Side-chain changes in a minibinder for a Polaromonas HAD domain protein

A tyrosine on a loop is the lone aromatic residue of this binding site, which is otherwise rich in leucines and basic side chains. The target is a HAD domain-containing protein from an unclassified Polaromonas, possibly a single domain of it, and the binder has 88 residues. All complexes here are modeled, and all binding outcomes are predicted from them, not measured.

Target sequence: MNPVLFLDFDGVLHSEPSLPKEAFSQLPLVEAILRDFPSVEIVISSTWRLDWLGGTDAVAVAHLRRHFSPDIAPRVIGVTPFLGRLQKNGLDALPYIRELECCAWLKSNRPARPLWMALDDRDEWFLPGCPNLMKVDGGDGFMPSDEDLFRQHLTRITTARPNTGKTE

Starting binder: HRRRRRDEDDDEEDRRDIRDIIMILEILVELLEDSEDEDVQEQIIEVLEELIKALRKLAPGDEEIDKFIERVEEKIRRARRRNRRRKQ

Predicted structure:
């Protein structure tokens, strides 16, 4: 089962805030590393996925792939579900909603439960100490100084074996 | 207490919300069982309890939903008992 990278855009692939011409300026750094880990599939967790909520996930994927290099774009296979919609049921905003959105995608699409990571600039949307999260500085976006840690996470999810689940 | 006529899109949306809440509850139970951090466990439990309230409002009197909620509530009680036994 191929491991999954949940990929944010804002504050990762470009600084937050950034000028429109700077959009995705850090993506080549991320792509260069992903070429060394070809088994990793990409699922978009970014609010940019919300531009196509009226359509299917396939429509969103097709549009979002256009930002990626031709050899990486086919590795973009999905978008996380939008769980903020549930606020109308009397729920406040979930404090770790992005982690829930990632887990929801995995539960629906990968019953074998592959290893995964998230690359994101905001840790408040994940449980405290989430081991799957690599946080970057959103004011900078992904920088060369982040590359070693990113490789460590990618090595973890590509060479470790998924837990088989032992519950007591 | 007036029952409002709803179109098919509203009813379908409620059914989707119920399914999504159930899925989220299942995810949160897994996170609760995997966590060793008591403070994280209590944060998860607070969200579980809010989602249970929402699910009861969306599916009142549904026997299958009530049974599911009872299973989640037992998981919450088990986690809290485990934390009490771990203290010195």
């Amino acid at each position: 089962m191929n491991p999954v990278l949940f990929l944010d855009f804002d504050g990762v692939l470009h600084s937050e805030p950034s000028l429109p011409k700077e959009a995705f300026s850090q993506l080549p750094l991320v792509e260069a590393i992903l070429r060394d880990f070809p088994s990793v599939e990409i699922v978009i967790s970014s609010t940019w996925r919300l531009d196509w909520l009226g359509g299917t996930d396939a429509v969103a994927v097709a549009h979002l792939r256009r930002h990626f290099s031709p050899d990486i774009a086919p590795r973009v296979i999905g978008v996380t579900p939008f769980l903020g919609r549930l606020q109308k049921n009397g729920l406040d905003a979930l404090p770790y909603i992005r982690e829930l959105e990632c887990c929801a995608w995995l539960k629906s699409n990968r019953p074998a439960r592959p290893l995964w990571m998230a690359l994101d600039d905001r840790d408040e949307w994940f449980l405290p100490g989430c081991p799957n999260l690599m946080k970057v500085d959103g004011g900078d976006g992904f920088m060369p100084s982040d590359e070693d840690l990113f490789r460590q996470h990618l090595t973890r999810i590509t060479t470790a074996r998924p837990n088989t689940g032992k519950t007591e | 207490h007036r029952r409002r006529r709803r179109d098919e899109d509203d009813d379908e949306e409620d059914r989707r919300d119920i399914r999504d809440i159930i899925m989220i509850l299942e995810i949160l139970v897994e996170l609760l069982e995997d966590s060793e951090d008591e403070d994280v466990q209590e944060q998860i439990i607070e969200v579980l309890e809010e989602l249970i309230k929402a699910l009861r409002k969306l599916a009142p009197g549904d026997e299958e939903i009530d049974k599911f909620i009872e299973r989640v509530e037992e998981k919450i009680r088990r986690a809290r008992r485990r934390n009490r036994r771990r203290k010195q």

The binder meets the target with helix 1, which includes positions 13 to 31, and helix 2, which includes positions 40 to 58. Every residue mentioned with a number above 80 is the target's. Each round changes the reference, meaning the best design so far, and is judged against it. The starting binder is the first reference.

1. Q: Binder E13 forms a salt bridge with target K88, while I24 touches L83 and L100, L28 touches Y96 and L100, and I44 touches L127. What does E13L/I24Y/L28E/I44E do? A: The set is predicted to be deleterious. Y24 adds contacts with L86 and A104, and E28 hydrogen-bonds to Y96, but the salt bridge from position 13 is gone and both new glutamates lie against leucines. Placing charges on a nonpolar surface is a likely cost.

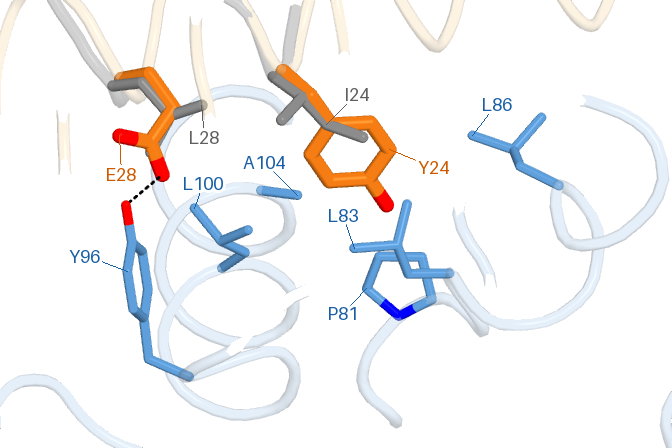
I24Y and L28E beside target L83, L86, Y96, L100 and A104, with old side chains gray, new ones orange and target residues blue. Here and below, any dashes link polar atoms that lie close in one sampled model; only those that persist from model to model count as bonds in the text.

2. Q: Binder M23 rests on target A104 and K107, L31 on L127, V47 on P95 and Y96, and L58 on N89. How does M23I/L31W/V47L/L58V fare? A: The calculation favors it, and it becomes the reference. W31 spreads across Y96, E99, L100 and L127. I23 keeps the methionine's partners, L47 lies on L94 and P95, and V58 only grazes N89. The broad indole ring plausibly covers surface that leucine cannot reach, although no change is tested alone.

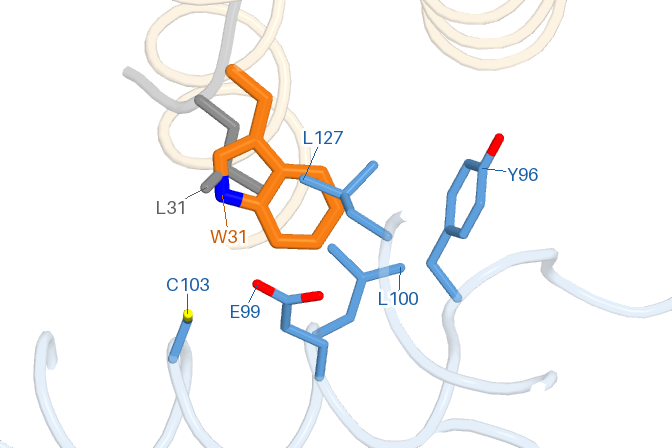
L31W among target Y96, E99, L100, C103 and L127.

3. Q: In helix 1, I23 contacts target A104 and K107, and I24 contacts L83 and L100. What follows from I23T/I24Y? A: The pair is predicted to be neutral, so the reference stands. T23 keeps the same neighbors and Y24 also reaches P81, L86 and A104, while the E13 salt bridge to K88 and the D17 hydrogen bond to N89 disappear. Added packing may offset lost polar contacts.

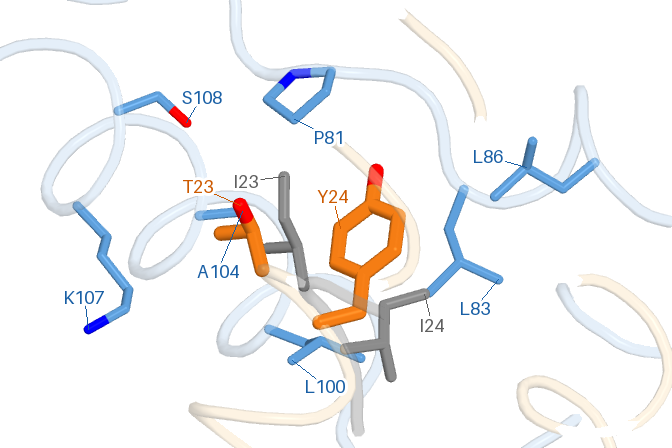
I24Y and I23T near target P81, L83, L86, L100, A104 and K107.

4. Q: Binder W31 covers target Y96, E99, L100 and L127, and Q43 hydrogen-bonds to Y96. What is expected of W31H/Q43Y? A: It is predicted to be severely damaging. H31 retains only E99 and L127, and Y43 trades the hydrogen bond for packing against P95 and Y96. The smaller, more polar histidine probably leaves nonpolar surface uncovered, though the tyrosine may contribute to the loss.

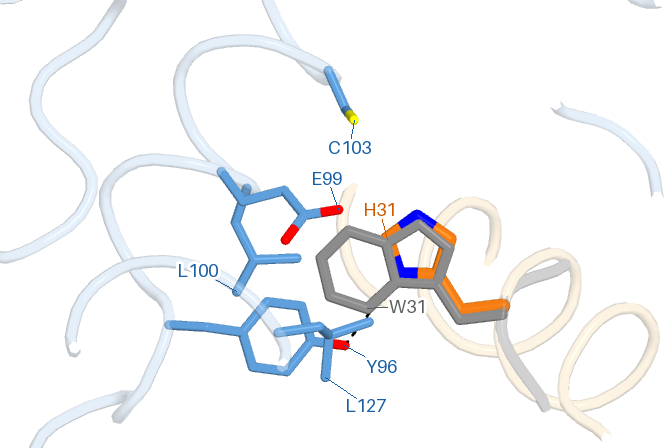
W31H with target Y96, E99, L100, C103 and L127.

5. Q: With binder I23 on target A104 and K107, and Q43 bonded to Y96, what does I23L/Q43L bring? A: The changes are predicted to be tolerated without gain, and are not kept. L23 has the same partners, and L43 lies against Y96 and P128. E26 loses its salt bridge to K107. Neither that bridge nor the Q43 hydrogen bond seems indispensable, perhaps because new nonpolar contact compensates.

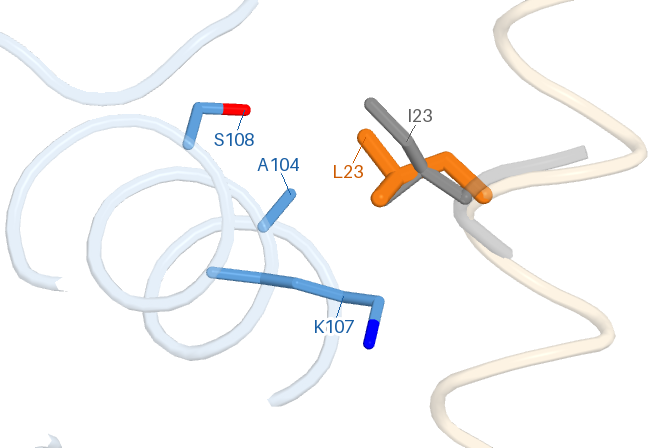
I23L beside target A104, K107 and S108.

6. Q: Binder D20 pairs with target R85 and touches L83 and L86, I23 touches A104 and K107, E26 pairs with K107, and Q43 bonds to Y96. How does D20N/I23V/E26G/Q43E compare? A: The calculation strongly disfavors it. N20 keeps its packing but has no charge for R85, V23 reaches only A104, and G26 makes no lasting contact. E43 still bonds to Y96. The lost salt bridges probably matter, and glycine may also loosen helix 1.

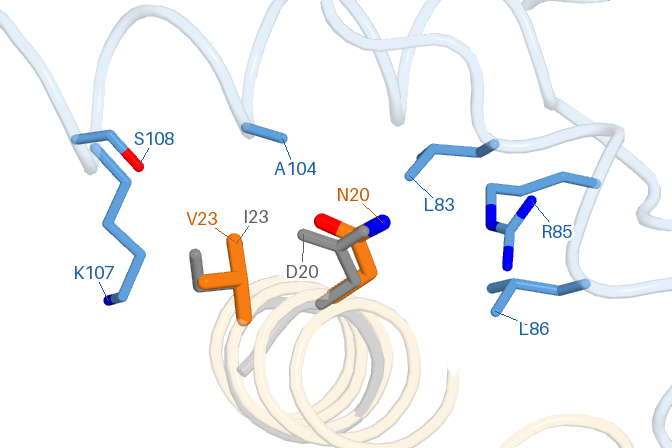
D20N and I23V near target L83, R85, L86, A104 and K107.

7. Q: Binder D17 forms salt bridges with target R85 and K88, touches L86 and hydrogen-bonds to N89, while E26 pairs with K107. What happens with D17E/E26D? A: The exchange is predicted to be deleterious. E17 keeps L86 and N89 but loses its salt bridges, D26 scarcely reaches K107, and the E13 bridge to K88 also goes. Since charge is unchanged, side-chain length appears to matter in placing these carboxylates.

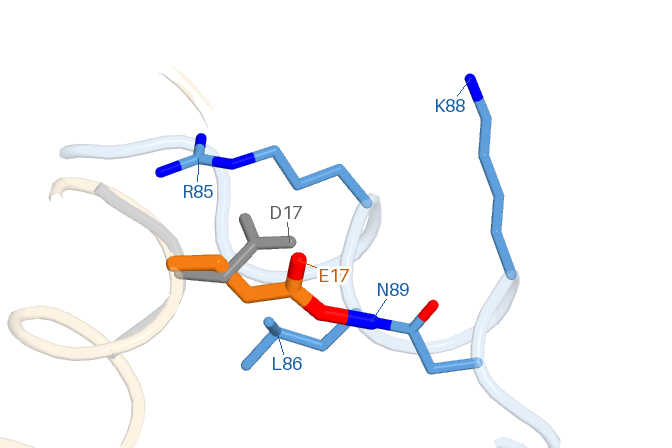
D17E among target R85, L86, K88 and N89.

8. Q: Binder E26 pairs with target K107, and E30 with K107 and R113. On helix 2, E50 brushes L91 and A54 brushes N89. What is the effect of E26D/E30N/E50I/A54E? A: This combination is disfavored by the calculation. D26 holds its salt bridge this time, I50 settles on L91 and E54 stays marginal, but N30 pairs with neither basic residue. Removing the charge at position 30 is a plausible cause.

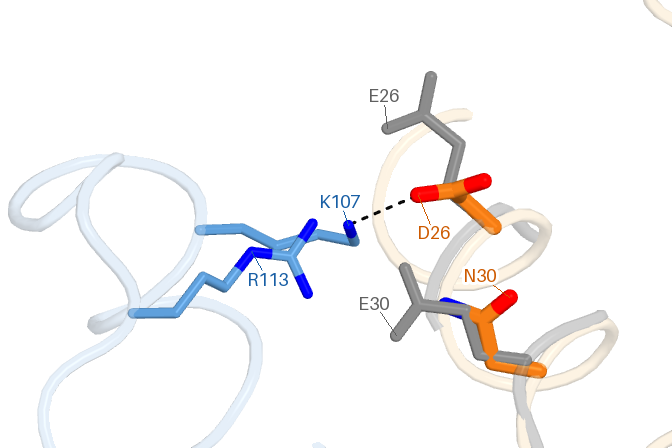
E26D and E30N beside target K107 and R113.

9. Q: Binder D17 engages target R85, L86, K88 and N89, and I23 touches A104 and K107. W31 covers Y96, E99, L100 and L127, and E50 skims L91. Where does D17F/I23S/W31H/E50I lead? A: It is predicted to be highly damaging. The binder cannot be placed reliably on the target, so there are no contacts to explain the result. Giving up both an acid and the large ring may be too much.

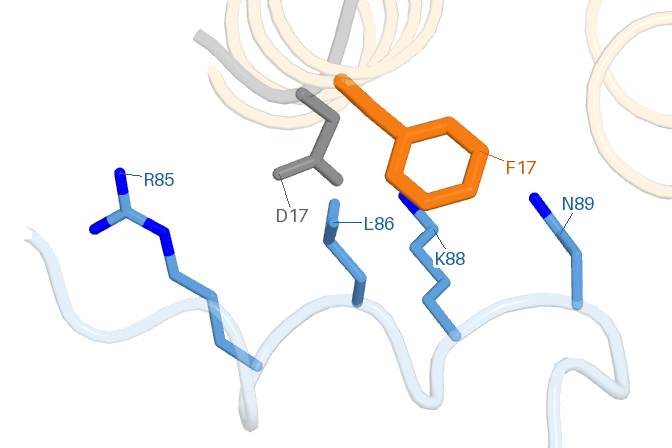
D17F with target R85, L86, K88 and N89.

10. Q: Binder R16 lies against the like-charged target R85, W31 against Y96, E99, L100 and L127, V40 against P128, and L51 against L91. What does R16E/W31Y/V40Y/L51F yield? A: The calculation disfavors it. Y31 hydrogen-bonds to E99 and keeps L127 but leaves Y96 and L100. E16, Y40 and F51 hardly meet the target. The new hydrogen bond apparently does not repay the packing lost across these positions.

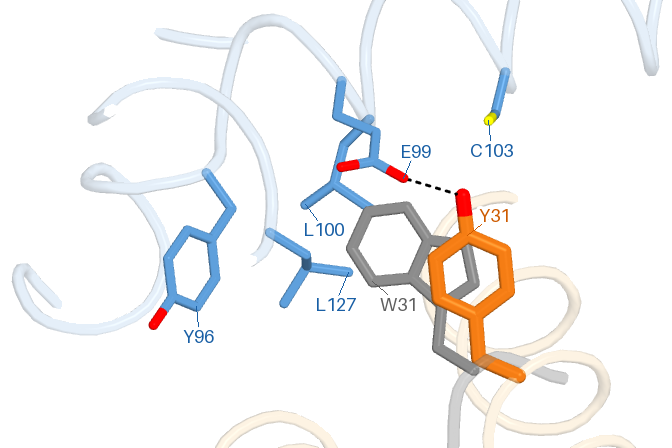
W31Y among target Y96, E99, L100, C103 and L127.

11. Q: Binder I24 and W31 share target L100, with I24 also on L83 and W31 on Y96, E99 and L127. How does I24M/W31M do? A: The pair is predicted to be deleterious. M24 keeps only L83, and M31 only E99 and L127. Neither methionine touches L100, which suggests that this surface asks for a particular shape as well as hydrophobicity.

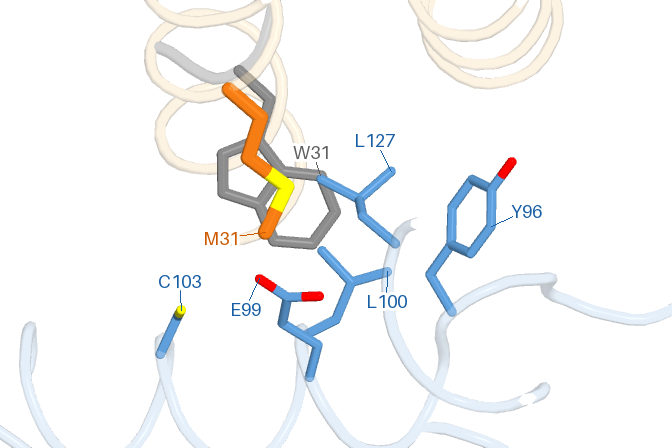
W31M near target Y96, E99, L100, C103 and L127.

12. Q: Binder E13 pairs with target K88 and E30 with K107 and R113, while V40 touches P128 and L51 touches L91. What comes of E13A/E30Y/V40A/L51Q? A: It is strongly disfavored by the calculation. A13, A40 and Q51 have no stable partners, Y30 only grazes R113, and I24 slips off L100. The large penalty probably reflects losing salt bridges at both ends of the site along with helix 2 packing.

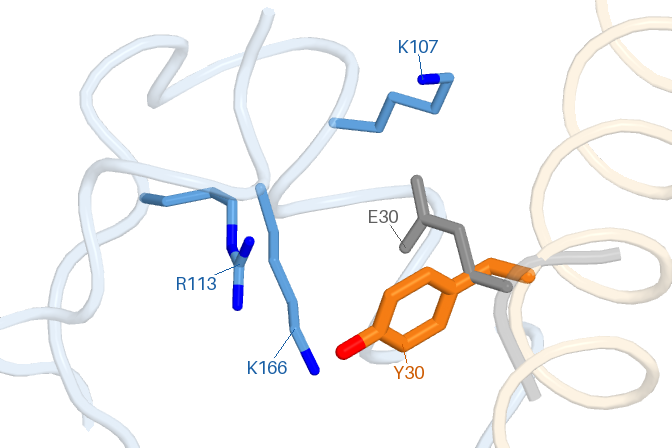
E30Y beside target K107, R113 and K166.

13. Q: Binder I23 sits on target A104 and K107, and E26 forms a salt bridge with that lysine. What is the verdict on I23Y/E26D? A: The changes are predicted to be damaging. Y23 leaves A104 and lies on K107 and S108, and neither D26 nor E30 forms a salt bridge with K107. The bulky ring may disturb the lysine's pairing, though the shorter acid could share the blame.

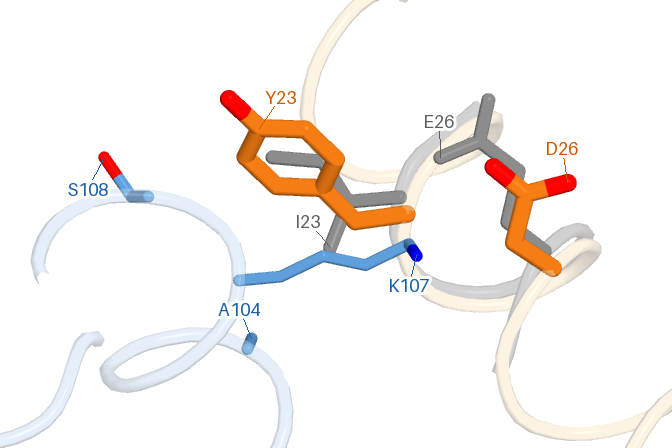
I23Y and E26D with target A104, K107 and S108.

14. Q: Binder E13 pairs with target K88, and D17 engages R85, L86, K88 and N89. L28 touches L100 and L51 touches L91. How does E13D/D17E/L28P/L51I turn out? A: It is predicted to be strongly deleterious. D13 loses steady contact and E17 keeps only R85, so neither acid serves K88. I51 shifts to L94. P28 still touches L100, but proline lacks a backbone amide hydrogen and likely strains helix 1.

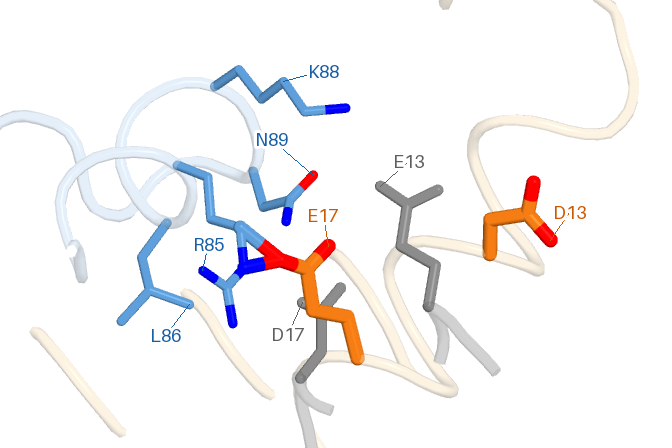
D17E and E13D near target R85, L86, K88 and N89.

15. Q: On helix 2, E50 skims target L91 and L51 rests against it. What does E50F/L51V do? A: The pair is predicted to be beneficial and becomes part of the reference. F50 and V51 both lie on L91, I21 now reaches N89 and L91, and V58 meets N89, although D17 loses its hydrogen bond there. Surrounding the loop leucine with nonpolar side chains is the likely gain, but the two changes cannot be credited separately.

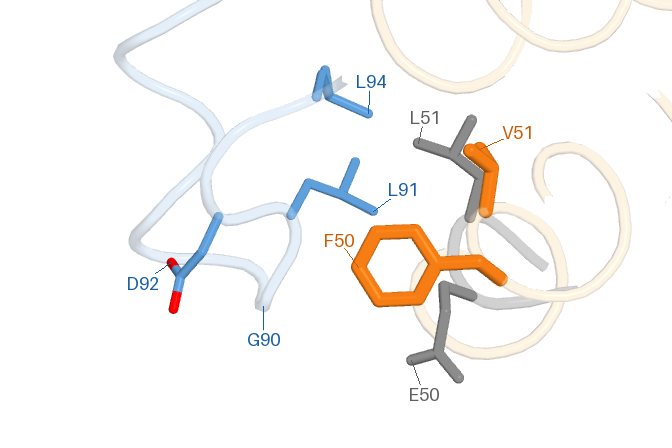
E50F and L51V beside target G90, L91, D92 and L94.

16. Q: Binder R16 lies next to target R85, and I23 now touches only A104. What results from R16E/I23Y? A: The calculation disfavors the pair. Despite its opposite charge, E16 makes little contact with R85. Y23 again sits on K107 and S108 instead of A104, and L28 loses L100. A poor fit of tyrosine over A104 would agree with round 13, but R16E also appears in round 10, so either could be responsible.

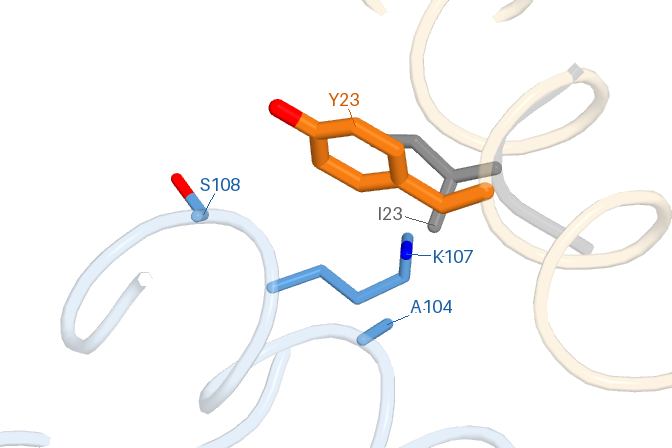
I23Y among target A104, K107 and S108.

17. Q: Binder I24 touches target L83 and L100, I27 touches L100, C103 and A104, and F50 touches L91. W31 spans Y96, E99, L100, C103 and L127. What is expected of I24L/I27Y/W31Q/F50A? A: The set is predicted to be severely damaging. L24 keeps its partners, and Y27 hydrogen-bonds to E99 while leaving A104. Q31 retains only L127, A50 hardly reaches L91, and I21 loses L91 too. Uncovering both nonpolar patches probably outweighs the new bond.

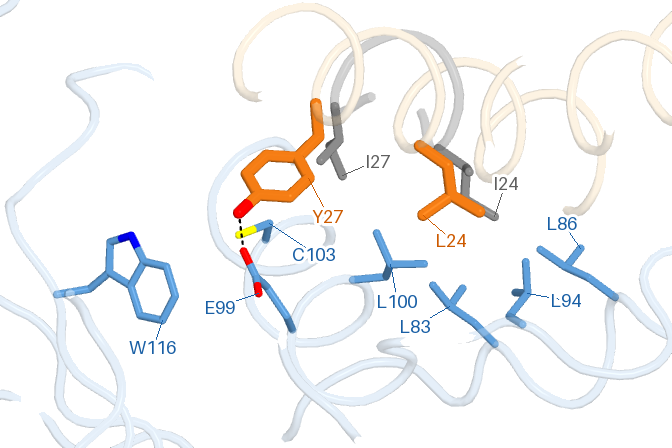
I27Y and I24L near target L83, L86, E99, L100 and C103.

18. Q: Binder R16 contacts target R85, and F50 contacts L91. How does R16G/F50L compare? A: It is predicted to be neutral, and the reference stays. L50 still lies on L91, although I21 no longer does, and G16 has almost no contact with R85. Position 50 apparently need not be aromatic, and the arginine seems to add little, unless the two effects cancel.

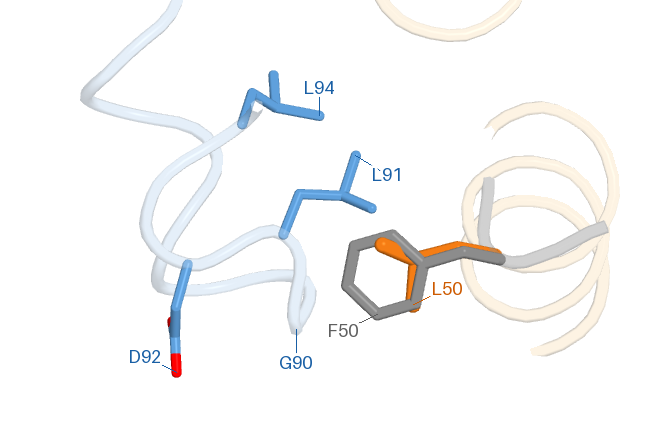
F50L with target G90, L91, D92 and L94.

The best design overall carries M23I/L31W/V47L/E50F/L51V/L58V, from rounds 2 and 15. The calculation favors it over the starting binder, and its interface is modeled with confidence.

Final binder: HRRRRRDEDDDEEDRRDIRDIIIILEILVEWLEDSEDEDVQEQIIELLEFVIKALRKVAPGDEEIDKFIERVEEKIRRARRRNRRRKQ

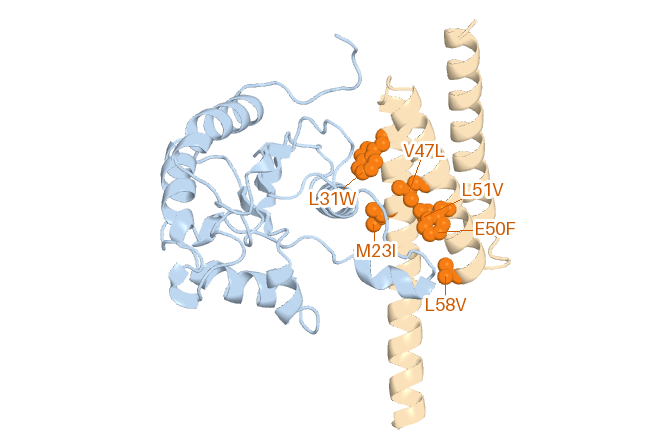
The whole final complex, with the target pale blue, the binder pale orange and side chains that differ from the start as orange spheres.

The predictions favor a binder with a nonpolar center flanked by acids. At position 31 they prefer tryptophan, which spans target Y96, E99, L100, C103 and L127. Binder I24, I27 and L28 continue that surface around target L100. A second nonpolar cluster surrounds target L91, drawing on I21, V51, A54 and either phenylalanine or leucine at position 50. Position 23 accepts a modest side chain over target A104, such as isoleucine, leucine or threonine, and position 43 accepts glutamine or leucine beside Y96.

At the edges, the predictions favor E13, D17 and D20 facing target R85 and K88, and E26 and E30 facing the K107 and R113 patch. They argue against shrinking W31, removing or resizing several of these acids, putting charges against the central leucines, or placing tyrosine at position 23 or proline within helix 1. Each of these preferences is inferred from changes made in combination.